# Side-chain swaps in a minibinder for a SET domain-containing protein

The target was a SET domain-containing protein, possibly a single domain of it: MIEIKKSRYGRGIFATRTIQKGEMIHQAPVIVCPGDQYRKLKNTVLRNYYFNWGKNYDHVAIALGYGSLFNHSYSPNAMFENNLKEETVDFVALKTIKAGEEIFVNYNGDPDDKGPLWFDVW

The starting design was a minibinder of 89 residues: QSPEEKEKEKQAELKMIKKYIEGLIKIIKEKKTELAQTKAALASGKAAGASGEEIAELKNRIFRLPRMIANNEMNLKRARQDYADVAAQ

Predicted starting complex, target first:
Amino acid sequence: MIEIKKSRYGRGIFATRTIQKGEMIHQAPVIVCPGDQYRKLKNTVLRNYYFNWGKNYDHVAIALGYGSLFNHSYSPNAMFENNLKEETVDFVALKTIKAGEEIFVNYNGDPDDKGPLWFDVW
Amino acid sequence: QSPEEKEKEKQAELKMIKKYIEGLIKIIKEKKTELAQTKAALASGKAAGASGEEIAELKNRIFRLPRMIANNEMNLKRARQDYADVAAQ
């Protein structure tokens, strides 16, 4: 369904076939960091790859599989959702994605969230 | 790296964190305003006999906005911690 390919600024996730609106793209298992370990993580390369996690977003998690390789767009064709019960990040298509197209998510989680990202200010 | 270069890098980092904080404050305020407006629109739409589809869209937005606000508020809390940590170096 998906593959890693070279994108403009690194690696990205691309559809290998047509993906339908509402289809599950990927279910990425996560490592949930005990307590809020953000302060330890923020000084490593993982600062750019964590997910806010937990009922109140008060933990951080690291996604395995393809989960941390999706690139950001404020006009995404997919979204992710934290599945606290299964300890996964679930990626779902927001619209039909054609074979060969790159899959983008909004890093703020909600596809309509225009909140700034850390790298927007650098 | 000289002490002067370290201080310059520290001040540049503080400026960037502050810019990020200001962006978060702005978007949180905008989303809280939108939430209040959406709740009012739902109440008005029900009184005026809005379609079931219109009502469902408003309810979905009311569900999503608090989650966006909570996520942005956690990012803001952490950015403020980051600012304090850098300032204390």
């Amino acid at each position: 369904m998906i593959e890693i390919k070279k994108s403009r600024y690194g690696r990205g996730i691309f559809a290998t076939r047509t993906i339908q609106k509402g289809e599950m793209i990927h279910q990425a298992p996560v490592i949930v960091c005990p307590g809020d370990q953000y302060r330890k993580l923020k000084n490593t390369v993982l600062r750019n790859y964590y997910f806010n996690w937990g009922k109140n977003y008060d933990h951080v998690a690291i996604a395995l599989g393809y989960g941390s390789l999706f690139n950001h767009s404020y006009s995404p064709n997919a979204m992710f959702e934290n599945n606290l019960k299964e300890e996964t990040v679930d990626f779902v298509a927001l619209k039909t994605i054609k074979a060969g197209e790159e899959i983008f998510v909004n890093y703020n989680g909600d596809p309509d969230d225009k909140g700034p990202l850390w790298f927007d200010v650098w | 790296q000289s002490p002067e270069e370290k201080e310059k890098e520290k001040q540049a980092e503080l400026k960037m964190i502050k810019k990020y904080i200001e962006g978060l404050i702005k978007i949180i305020k905008e989303k809280k305003t939108e939430l209040a407006q959406t709740k009012a629109a739902l109440a008005s739409g029900k009184a005026a006999g809005a379609s079931g589809e219109e009502i469902a869209e408003l309810k979905n937005r009311i569900f999503r906005l608090p989650r966006m606000i909570a996520n942005n508020e956690m990012n803001l809390k952490r950015a403020r911690q980051d600012y304090a940590d850098v300032a204390a170096q």

The site consisted largely of target loops. Binder helix 1 lay along the target's mostly nonpolar C-terminal stretch, around P116, W118 and V121. Binder helix 2 ran from the target's acidic D110, D112 and D113, past N52 and Y57, to Y38 and the basic R39, K42 and R47.

All structures and outcomes here came from computational prediction, with nothing measured in a laboratory. Each trial made one or more swaps in the baseline, meaning the best design so far.

## 1. A70Q

A70Q, in helix 2, ranked about level with the starting design. Alanine had rested against target Y57, and glutamine did the same. The longer side chain offered an amide for hydrogen bonding but found no steady partner for it, and the swap was not kept.

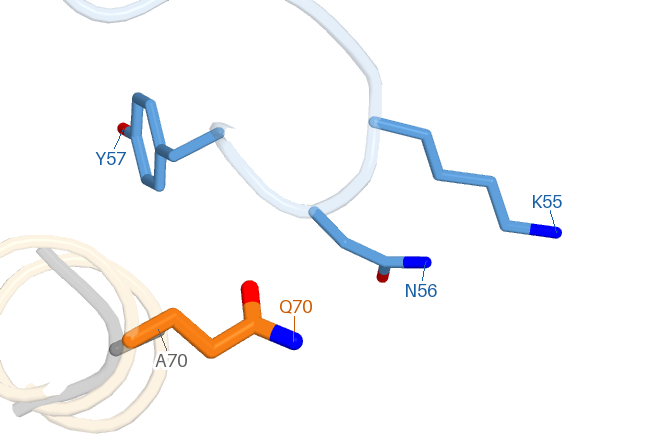
A70Q near target K55, N56 and Y57, with the old side chain in gray, the new one in orange and target residues in blue. Here and below, any dashes link polar atoms that lie close in one sampled model; the text goes by what most predictions agree on, which may be fewer bonds.

## 2. N71I + R78H

The helix 2 pair N71I + R78H gave a predicted loss and was discarded. Isoleucine preserved binder N71's contact with target Y57 but could not make its hydrogen bonds to target N52 and the N108 backbone. Histidine stayed against target Y38 and bonded to D36, giving up arginine's bonds to target N52 and the H59 backbone. A thinner polar network was a plausible cause, though neither swap was tested alone.

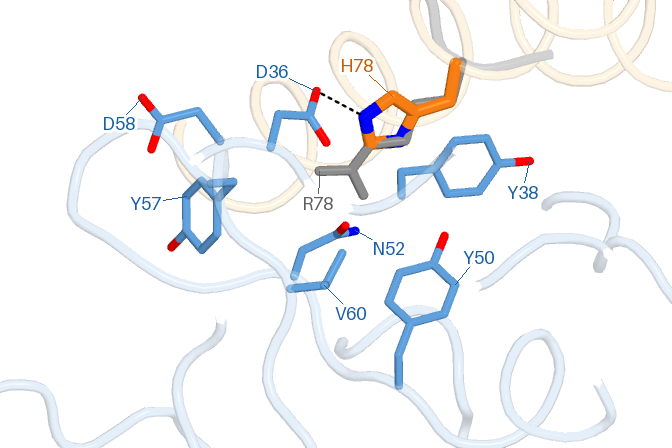
R78H among target residues including D36, Y38 and N52.

## 3. K6R

With K6R, early in helix 1, predicted affinity was essentially unchanged. Neither lysine nor arginine made lasting contact with the target, and the positive charge was conserved, so the interface had little to respond to. The baseline stood.

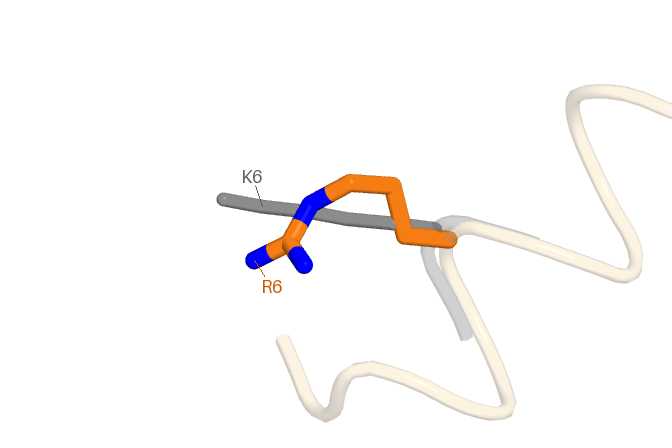
K6R, with no target residue near enough to be drawn.

## 4. N75Y

N75Y, in helix 2, brought neither a predicted gain nor a loss. Asparagine had hydrogen-bonded to target N52, whereas tyrosine simply leaned on that residue. Either the bond contributed little or the ring's packing made up for it. The binder retained N75.

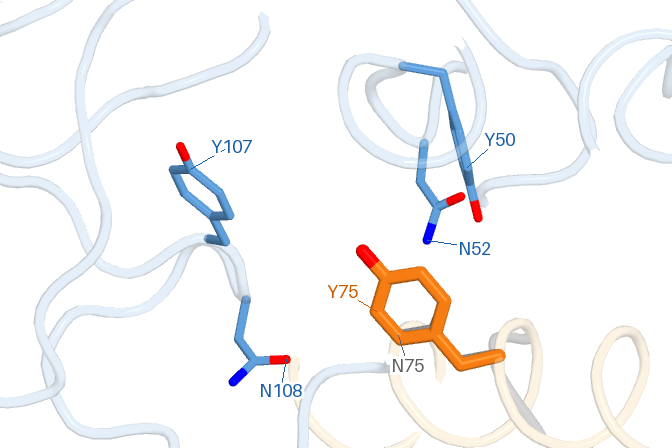
N75Y beside target Y50, N52, Y107 and N108.

## 5. R78K

The helix 2 swap R78K ranked much like the baseline and was not adopted. Lysine reproduced arginine's packing against target Y38 and its hydrogen bond to N52, losing the bond to the target's H59 backbone. That backbone bond therefore seemed dispensable when a long, positive side chain still filled the position.

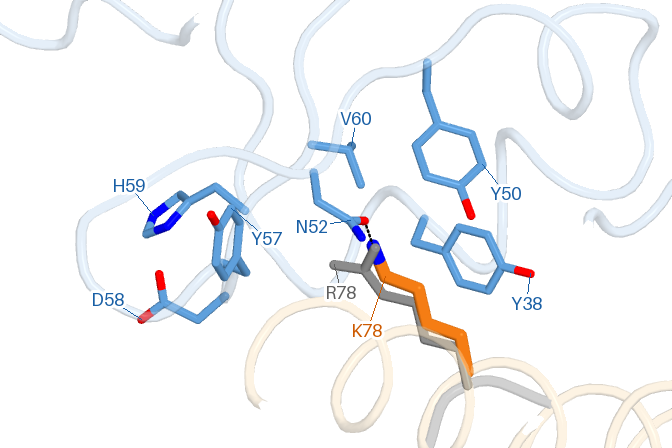
R78K with nearby target residues including Y38, N52 and H59.

## 6. Y20A + D85S

Y20A + D85S, with a swap in each helix, was expected to reduce affinity and was dropped. The helix 1 tyrosine had nestled against target P116, L117, W118 and V121, and alanine held none of those contacts. In helix 2, uncharged serine lost aspartate's salt bridges to target R39 and K42. Nonpolar packing and charge pairing disappeared together, so the cost could not be divided between them.

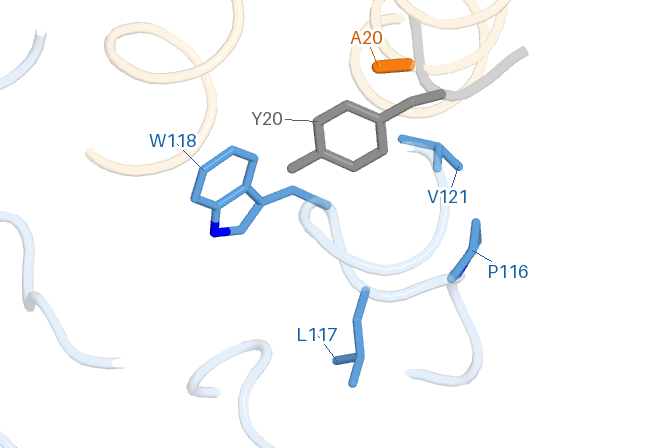
Y20A facing target P116, L117, W118 and V121.

## 7. G23M

G23M, in helix 1, left the ranking about where it was. Glycine had only grazed target P116, while methionine settled against both P116 and V121. A flexible nonpolar side chain matched this surface chemically, yet the added contact brought no evident benefit, and the swap was not carried forward.

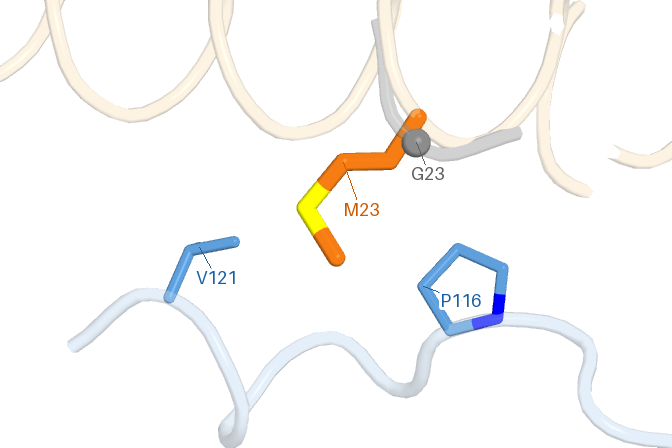
G23M next to target P116 and V121.

## 8. R61Q + D82P

Together, the helix 2 swaps R61Q + D82P were neutral in the prediction, and neither was kept. Glutamine lost the salt bridge to target D112. Proline gave up aspartate's hydrogen bond and packing with target Y38 and its salt bridges to K42 and R47, leaving only glancing contact. The contacts did not explain this tolerance, although lying near the binder's C-terminus may have limited proline's disturbance of the helix.

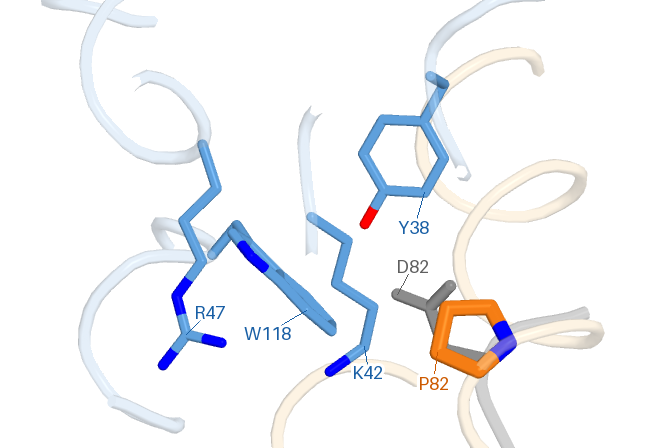
D82P near target Y38, K42, R47 and W118.

## 9. R78D + D82L

R78D + D82L, again in helix 2, ranked far worse and was rejected. Binder R78 had engaged target Y38, N52 and H59, and binder D82 had engaged target Y38, K42 and R47. The altered binder could not be placed reliably, so its contacts were unknown. Since D82 had been replaced without apparent cost in trial 8, suspicion fell on the short, negative side chain at 78, but leucine could have contributed.

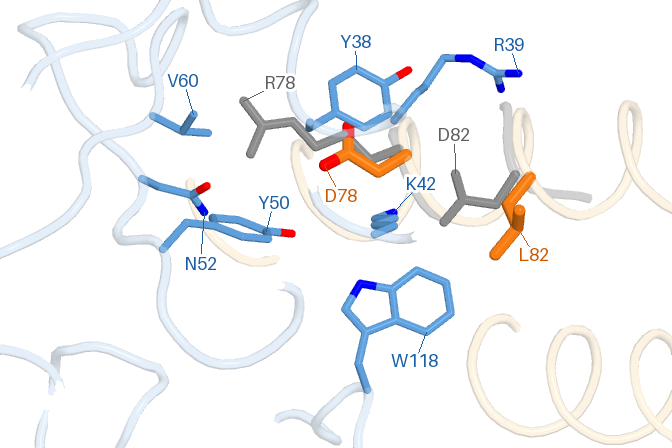
R78D + D82L with target residues including Y38, R39, K42 and N52.

## 10. L24S

L24S, in helix 1, was expected to leave affinity about the same. Leucine had packed against target P116, which the small, polar serine scarcely reached. Elsewhere, binder M16 and K19 lost contact with target W122 and V121 respectively, while binder K31 met target D110 and binder D82 met target W118. These shifts may have balanced out. The baseline kept L24.

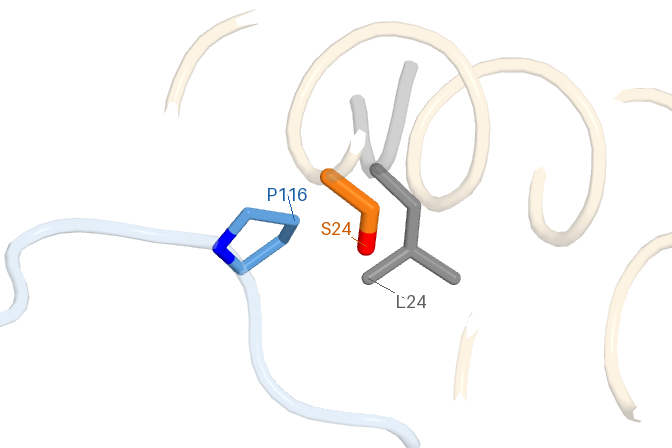
L24S beside target P116.

## 11. K19W + D85L

No clear predicted change followed K19W + D85L, so the pair was set aside. In helix 1, tryptophan extended lysine's contact with target V121 to P116 and D120. In helix 2, leucine traded the salt bridges to target R39 and K42 for packing against R39, which also gained a hydrogen bond from binder Q81 and a salt bridge from binder D82. The new interactions may have offset those lost.

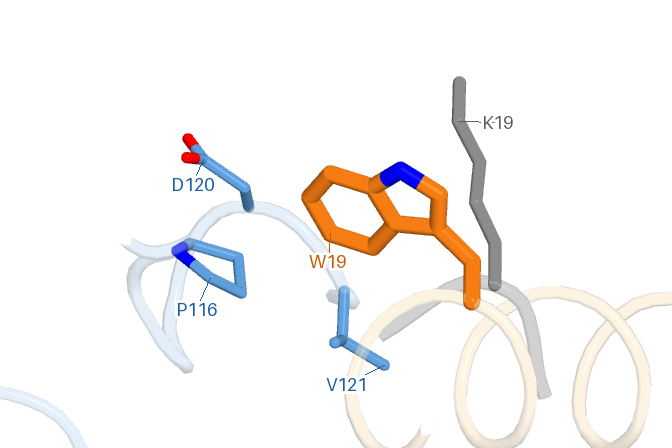
K19W alongside target P116, D120 and V121.

## 12. R78P

R78P, in helix 2, produced a large predicted loss and was discarded. No trustworthy arrangement of the complex emerged. Proline lacked the reach and hydrogen-bond donors with which arginine had engaged target Y38, N52 and H59, and it may also have distorted the helix. A swap at 78 alone was thus enough to undo the prediction, though side-chain and backbone effects could not be separated.

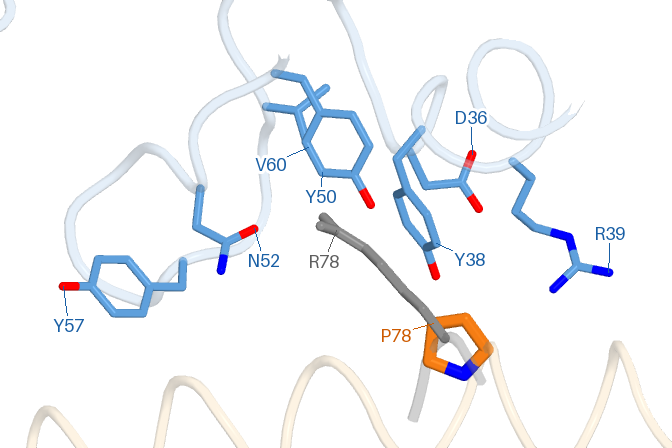
R78P among target residues including Y38, Y50, N52 and Y57.

## 13. Q81E

The ranking held steady with Q81E, in helix 2. Glutamine had just brushed target R39 and K42, and glutamate formed a salt bridge with R39. The charge suited this basic patch, but ion pairs at a protein surface compete with water, which may explain the lack of benefit. The binder retained Q81.

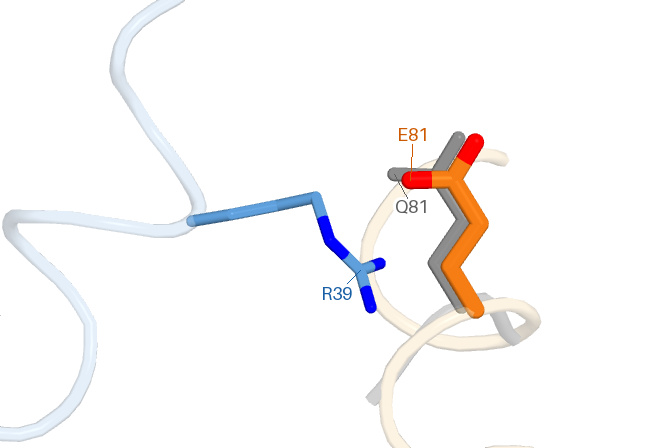
Q81E next to target R39.

## 14. K31R

K31R, in helix 1, ranked on a par with the baseline. Lysine had made only marginal contact with target D112, and arginine found no consistent partner. Being positive and near an acidic loop was evidently not enough to form a salt bridge. The starting design remained the baseline.

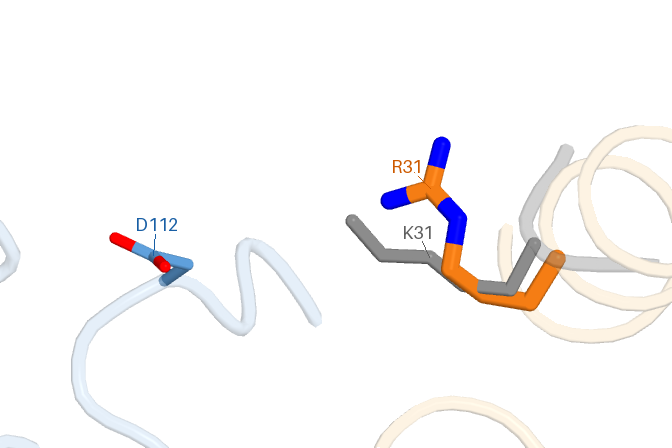
K31R near target D112.

## 15. R61Y + A70Q

The helix 2 pair R61Y + A70Q gave a predicted gain and became the baseline. Tyrosine lost arginine's salt bridge to target D112 and made no stable contact in its place, while glutamine lay against target Y57 as alanine had. These contacts did not account for the gain. A70Q alone had been neutral, which suggested an effect of R61Y or of the combination, but R61Y was never tried alone.

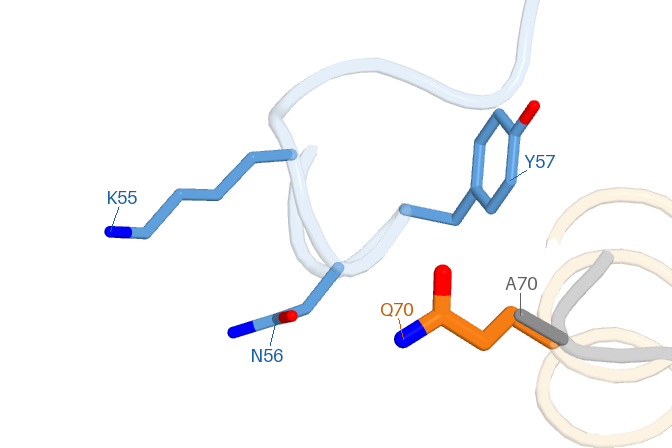
A70Q with target K55, N56 and Y57.

## 16. N72H

Added to that baseline, N72H in helix 2 ranked better and was carried forward. Histidine kept asparagine's hydrogen bond to target D113 and also packed against that residue. Meanwhile, binder I27 lost contact with target K114, and binder N71 lost its bond to the target's N108 backbone. A ring able to both bond and pack plausibly fitted the acidic loop well enough to outweigh those losses.

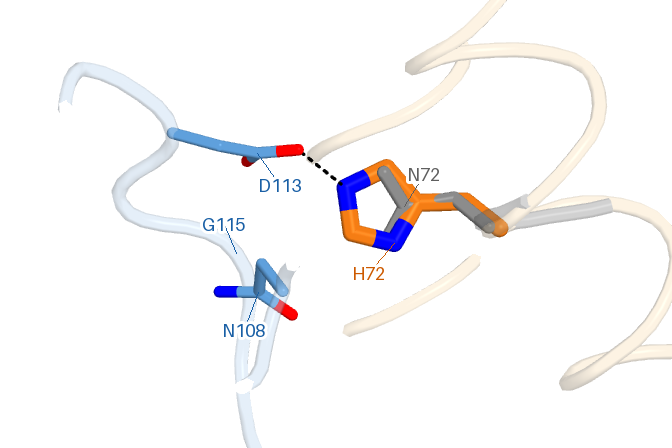
N72H beside target N108, D113 and G115.

## 17. K31Y

K31Y, in helix 1, was expected to enhance affinity and joined the baseline. Lysine had only skimmed target D112 and D113. Tyrosine packed against target D113 and hydrogen-bonded to both D113 and the K114 backbone, and binder H72 gained contact with target G115. Arginine had not helped here on an earlier baseline, so a rigid ring with a polar tip seemed to suit this loop better than a flexible positive side chain.

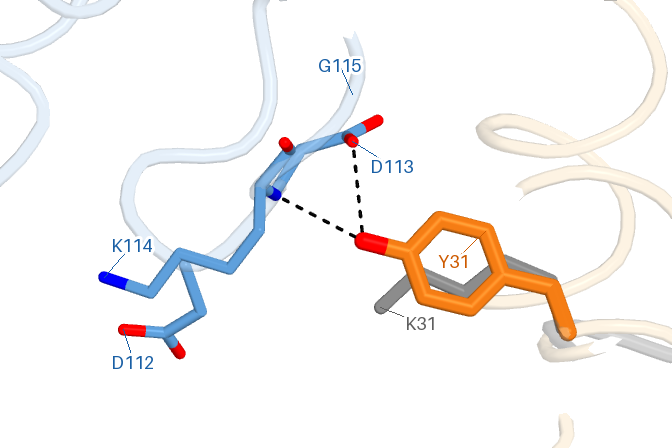
K31Y by target D112, D113, K114 and G115.

## 18. Y20V + R78W

Y20V + R78W ranked worse than the updated baseline and was not kept. In helix 1, valine touched only target W118, losing tyrosine's contacts with P116, L117 and V121. In helix 2, tryptophan preserved the interactions with target Y38 and N52 and added packing with Y50 and V60, but lost the bonds to the Y57 and H59 backbones. Binder N71 regained its bond to the target's N108 backbone. Reduced packing at 20 would fit trial 6 too, though neither trial isolated it.

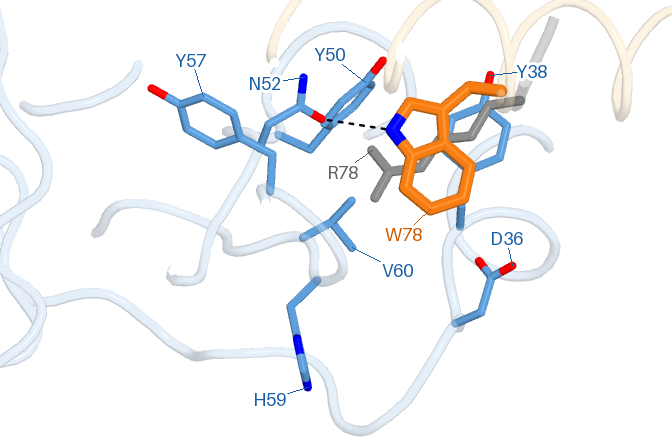
R78W among target residues including Y38, Y50, N52 and V60.

## The final design and what the target favored

The best design carried K31Y + R61Y + A70Q + N72H and ranked far better than the start: QSPEEKEKEKQAELKMIKKYIEGLIKIIKEYKTELAQTKAALASGKAAGASGEEIAELKNYIFRLPRMIQNHEMNLKRARQDYADVAAQ

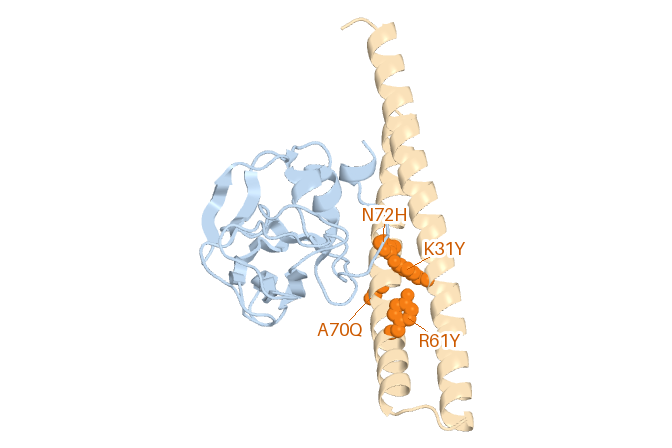
The whole final complex, with the target in pale blue, the binder in pale orange and the side chains from K31Y + R61Y + A70Q + N72H as orange spheres.

The final interface was predicted with confidence. Its clearest lesson came from the loop around target D113, where the predictions favored rings that could both pack and hydrogen-bond: tyrosine at binder position 31 and histidine at 72, each a gain as a single swap. Nearby, binder R64 paired with target D110 and D112, and binder M68 supplied packing, though neither was varied. Binder Y61 and Q70 were favored as a pair for unclear reasons, with Q70 bonding to target N56 in the final model.

Around target Y38, N52 and Y57, the predictions favored a long, positive hydrogen-bond donor at binder position 78, either arginine or lysine, probably supported by the amide of binder N71. Along the target's C-terminal stretch, they appeared to favor a large aromatic side chain at binder position 20. Binder D82 and D85 complemented the target's basic patch, although each was replaced in a neutral pair of swaps.

The predictions argued most strongly against proline at 78 and against R78D + D82L. Less certainly, because the swaps came in pairs, they argued against shrinking binder Y20 or making position 71 nonpolar. Extra packing at binder position 23 or a new salt bridge from 81 brought no predicted gain, so an added contact did not by itself make a better design.